The starting design is a helical minibinder of 75 residues, modelled with its first helix lying against cytochrome C from Campylobacterota.

Target sequence: MNKIATITMATLLGLATLTTTATAADSINKGQKIFTKKLKGACGFSGVKFAASFKQAEWEAIHKAGKMEEEVKKLCPNLQEWKAKWDTSLYMFGYEYGKDSGNEPAC

Starting binder: NPPLSEGSDEEEKALFAAMYAFKKALSRGAPASTVRRLGRDLQRAFRRFYPNDPEATRAYDAKVDAIVREVERAQ

Binder F16 sits among target Q32, G47, V48, F93 and Y97, with M19 alongside, while binder D9 and E12 pair with target K40. From helix 2, F46 touches target P105 and F49 touches target V48. Below, residues belong to the binder unless marked as the target's.

All structures are predictions, and effects on binding are computed from their interfaces, not measured. Each variant is made from, and compared with, the best design so far, called the parent sequence.

## Variant 1

Loop residue E6 hydrogen-bonds to target S46, and Y20 in helix 1 rests against target A25. What do E6->P and Y20->S do?

Result: Computed binding goes down sharply, and the binder cannot be placed reliably. Losing either the hydrogen bond or the aromatic ring could be responsible.

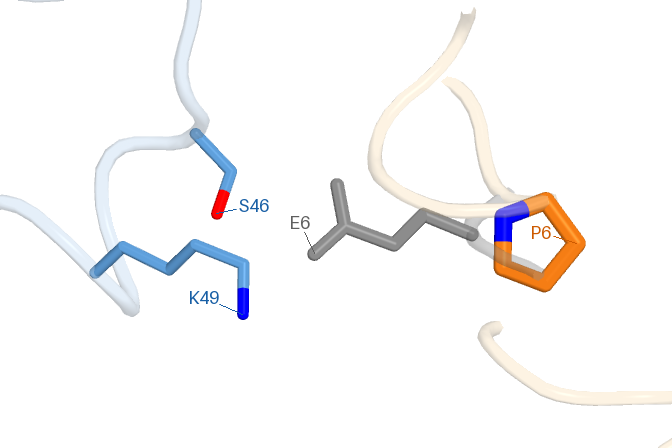
E6->P on the parent's pose near target S46 and K49, with the old side chain gray, the new orange and target residues blue. Here and below, any dashes link polar atoms that lie close in one sampled model; the text goes by what most predictions agree on, which may be fewer bonds.

## Variant 2

F16 occupies the target's aromatic patch, and M19 touches target Y97, N103 and P105. How do F16->Y and M19->R fare?

Result: Predicted affinity falls steeply, with no dependable binding mode. Both substitutions add polar groups to largely nonpolar contacts, where burying them is probably costly.

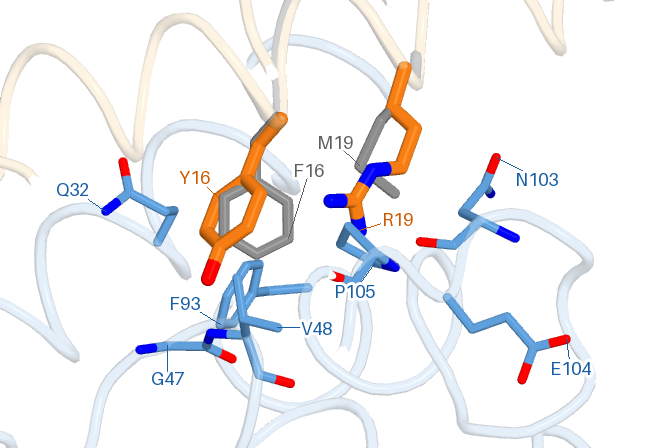
F16->Y and M19->R on the parent's pose, near target V48, F93 and P105.

## Variant 3

Besides pairing with target K40, E12 hydrogen-bonds to the backbone of target G47 and V48. Loop residue D53 has no steady partner. What follows from E12->R and D53->P?

Result: The pair is predicted to be very harmful, leaving the placement uncertain. Arginine cannot accept those hydrogen bonds and may repel the lysine, although proline could also disturb its loop.

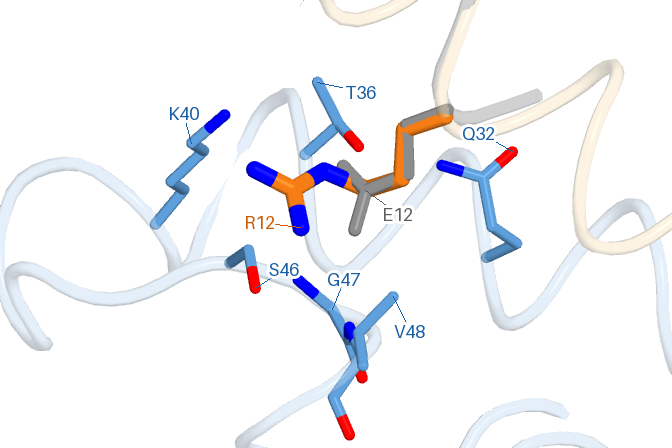
E12->R on the parent's pose, near target K40, G47 and V48.

## Variant 4

M19 lies against target Y97, and F49 against target V48. What if M19->R comes with F49->L?

Result: Computed binding goes far down, and no convincing complex emerges. Arginine is a shared suspect with variant 2, though neither variant isolates it.

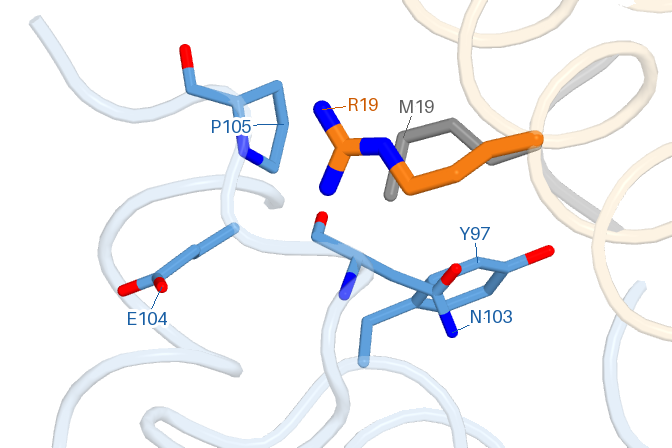
M19->R on the parent's pose, beside target Y97, N103 and P105.

## Variant 5

A17 and K24, both in helix 1, make no steady target contact. Do A17->D and K24->Q matter?

Result: Predicted affinity rises greatly, and this becomes the parent sequence. The binder shifts, E12 loses its salt bridge to target K40, and neither new residue finds a steady partner. Contacts do not explain the gain; a more negative helix may suit this lysine-rich target.

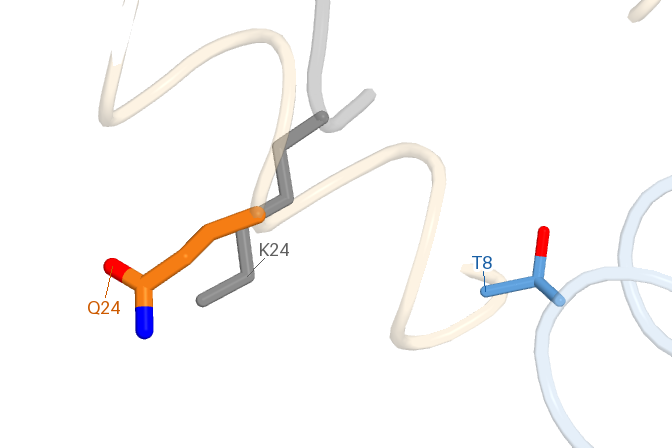
K24->Q, with target T8.

## Variant 6

R28 in helix 1 and K63 in helix 3 also lack steady partners. What about R28->E with K63->A?

Result: These substitutions are predicted to be strongly harmful. The binder moves, but neither new side chain engages the target, so the cause is unclear.

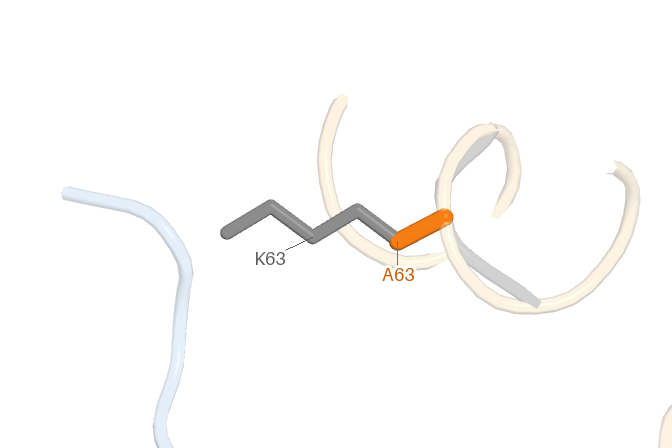
K63->A, with the parent overlaid on the new pose and no target residue close enough to draw.

## Variant 7

Neither loop residue D53 nor V71 in helix 3 consistently touches the target. How do D53->S and V71->F turn out?

Result: Computed binding goes up, and both substitutions join the parent sequence. Neither makes steady contact, but the binder shifts and K23 settles against target N103. The benefit is presumably indirect.

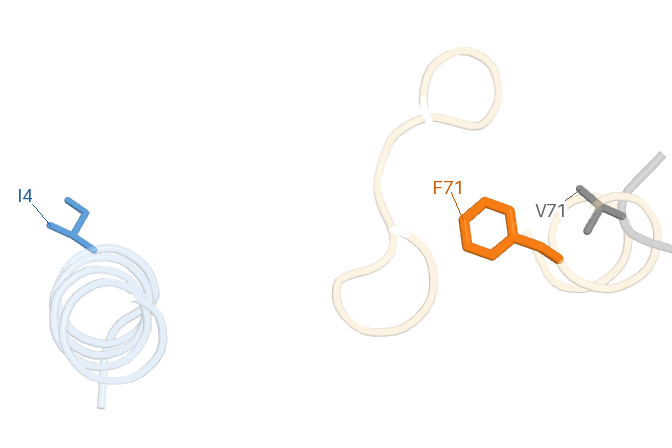
V71->F, with target I4.

## Variant 8

M19 now touches target Y97 and N103, while loop residue Y50 grazes target V48 and P105. What is the effect of M19->V and Y50->A?

Result: Predicted affinity falls a long way, with no trustworthy placement. Valine may be too short to replace methionine and is less suited to a helix; removing the tyrosine ring may also contribute.

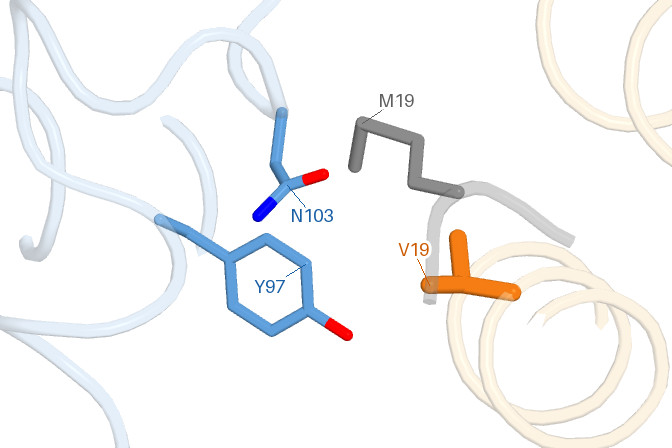
M19->V, beside target Y97 and N103.

## Variant 9

Near M19's contact with target N103, K63 now hydrogen-bonds to the backbone of target G102 and E104. What happens with M19->Y and K63->D?

Result: The combination is predicted to be very harmful, and the complex is poorly defined. Aspartate cannot donate lysine's hydrogen bonds, and a rigid ring may not fit where flexible methionine does.

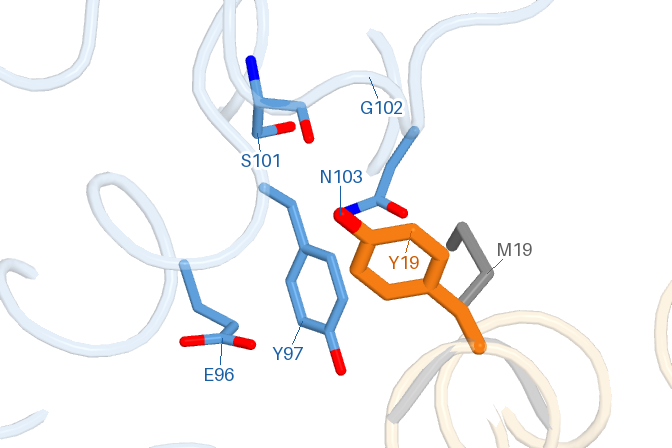
M19->Y on the parent's pose, near target Y97, G102 and N103.

## Variant 10

Y20 now leans on target A25, I28 and E96, while R28 remains without a steady partner. Where do Y20->H and R28->F lead?

Result: Computed binding goes down heavily. In the shifted complex, H20 keeps only target A25 and F28 finds no partner, although E12 regains its salt bridge to target K40. The smaller ring probably covers this surface less well.

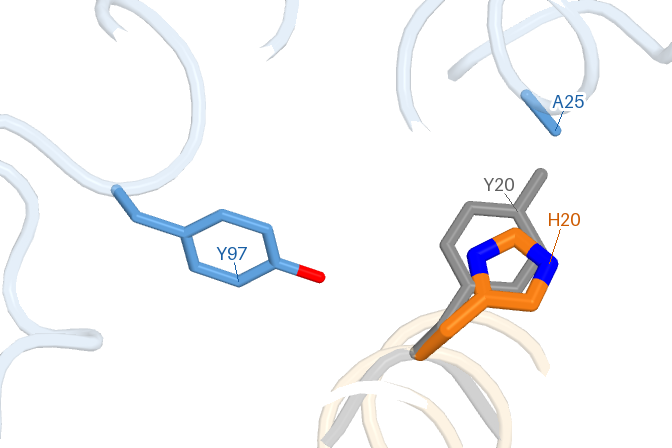
Y20->H near target A25 and Y97, with the parent overlaid on the new pose.

## Variant 11

In helix 1, K23 binds both the carboxylate and backbone of target E96 and touches target N103; Q24 has no steady contact. What do K23->N and Q24->L bring?

Result: Predicted affinity falls sharply. Neither new residue holds the target as the binder moves. L4 reaches target P105 and E12 pairs with target K40, but losing lysine's interactions likely outweighs these gains.

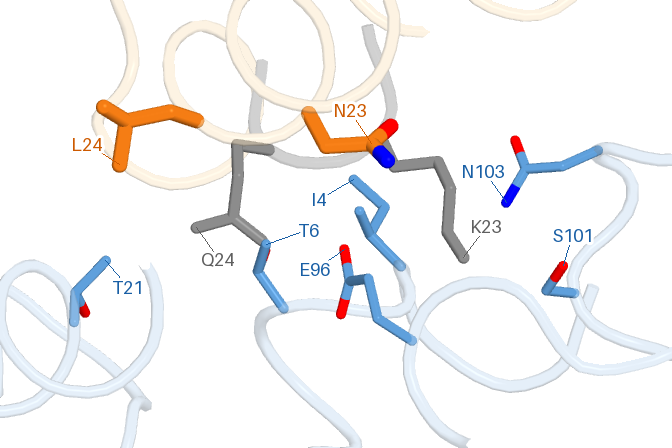
K23->N and Q24->L, with target T21, E96 and N103.

## Variant 12

With M19 against target Y97 and N103, and R28 unengaged, how does M19->R fare alongside R28->E?

Result: Computed binding goes far down, without a reliable arrangement. Both substitutions appeared in earlier losses, so either could contribute, though only M19->R alters a direct contact.

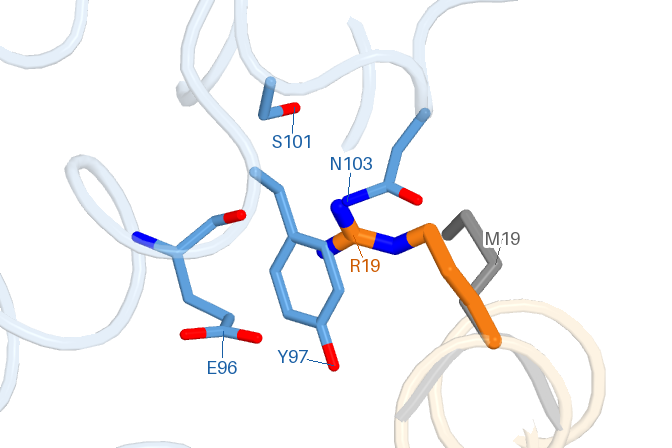
M19->R on the parent's pose, near target E96, Y97 and N103.

## Variant 13

F16 meets target F93 and Y97, and Y20 covers target A25, I28 and E96. What if one grows and the other shrinks, through F16->W and Y20->V?

Result: The exchange is predicted to be highly harmful. W16 keeps its neighbours and adds target P105, but loses a backbone hydrogen bond to target Y97. V20 touches only target N29. E12 trades target V48 for K40 and S46, and D9 leaves target T36. The larger ring may displace the helix while valine covers too little.

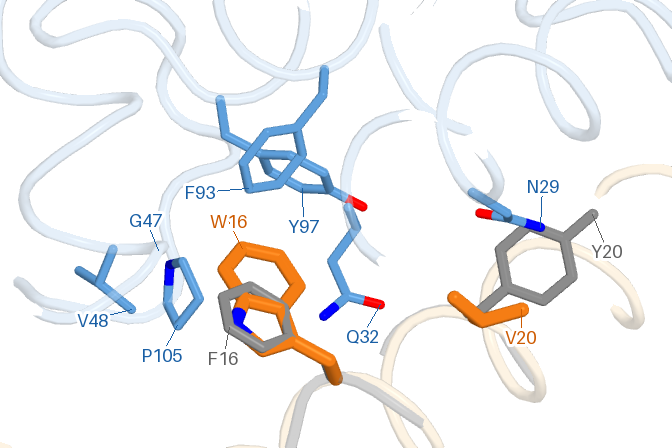
F16->W and Y20->V near target N29, F93, Y97 and P105, with the parent overlaid on the new pose.

## Variant 14

D9 touches target T36 and pairs with target K40; farther along helix 1, Y20 meets target A25, I28 and E96. How do D9->P and Y20->W compare?

Result: Predicted affinity falls greatly, and the binder's position is unresolved. Proline removes a salt bridge and may distort the helix, while tryptophan may be too bulky.

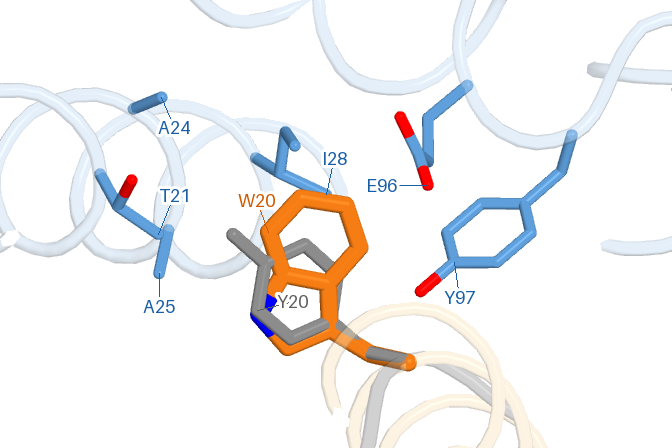
Y20->W on the parent's pose, near target A25, I28 and E96.

## Variant 15

E12 hydrogen-bonds to the backbone of target G47 and V48, while A59 in helix 3 lacks a steady contact. What comes of E12->L and A59->L?

Result: Computed binding goes down steeply, with no credible docking. Like arginine in variant 3, leucine lacks a side-chain acceptor, suggesting that those hydrogen bonds matter.

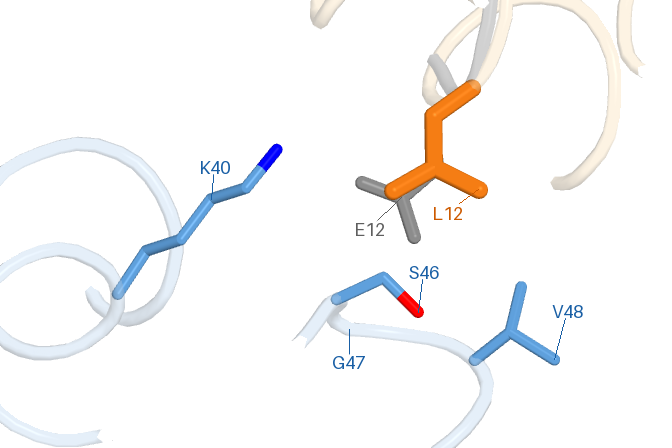
E12->L on the parent's pose, near target K40, G47 and V48.

## Variant 16

In helix 1, K13 only brushes target Q32, and L15 scarcely reaches target V48. What do K13->N and L15->K change?

Result: The pair is predicted to be helpful and is carried forward. N13 hydrogen-bonds to target Q32, and K15 forms a salt bridge with target E104. As the binder shifts, N1 reaches target C107 and L4 meets target P105, while D9, E12 and F16 lose some packing. Replacing marginal contacts with matched polar ones plausibly explains the gain.

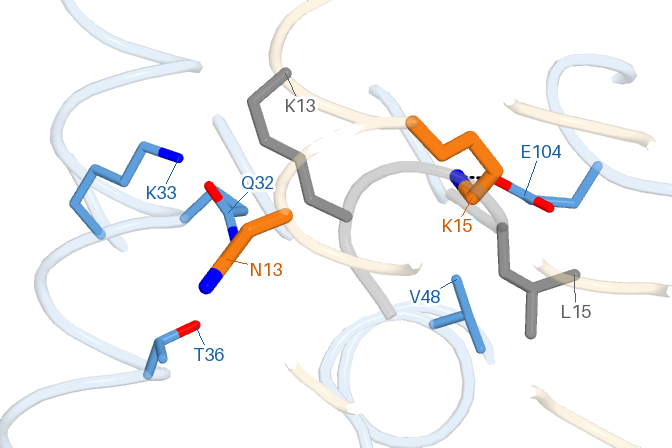
K13->N and L15->K, with target Q32, K33, V48 and E104.

## What the predictions favor

Variant 16 is the best design overall, with predicted affinity far above the start. It carries K13->N, L15->K, A17->D, K24->Q, D53->S and V71->F.

Final binder: NPPLSEGSDEEENAKFDAMYAFKQALSRGAPASTVRRLGRDLQRAFRRFYPNSPEATRAYDAKVDAIVREFERAQ

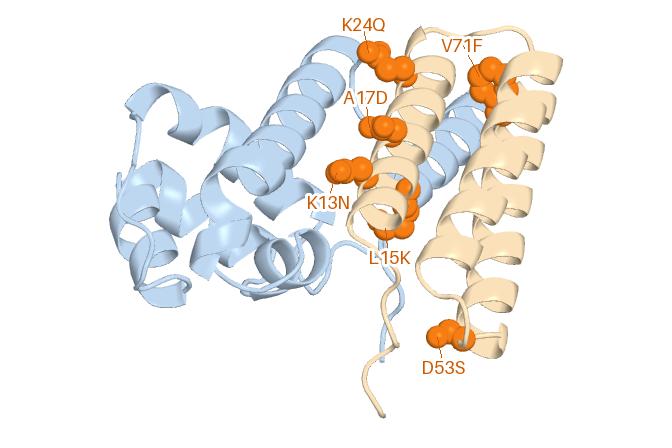
The final complex, with the target pale blue, the binder pale orange and side chains that differ from the start as orange spheres.

Because substitutions came in pairs, preferences at single positions are inferences. The predictions favor a hydrophobic centre on helix 1: phenylalanine at 16 against target V48, F93 and Y97, flexible methionine at 19 against target Y97, and tyrosine at 20 over target A25.

Around it, they favor complementary polar groups. In the final model, acidic E6 pairs with target K49, D9 and E12 with target K40, and D17 with target K33. E12 also holds the backbone of target G47 and V48. Lysines at 15 and 23 meet target E104 and E96, and K63 reaches the backbone of target G102. Amides at 13 and 24 hydrogen-bond to target Q32 and D26.

The predictions argue against arginine, valine or tyrosine at 19, resizing the rings at 16 and 20, removing the carboxylate at 12 or the lysines at 23 and 63, and placing proline at 6 or 9.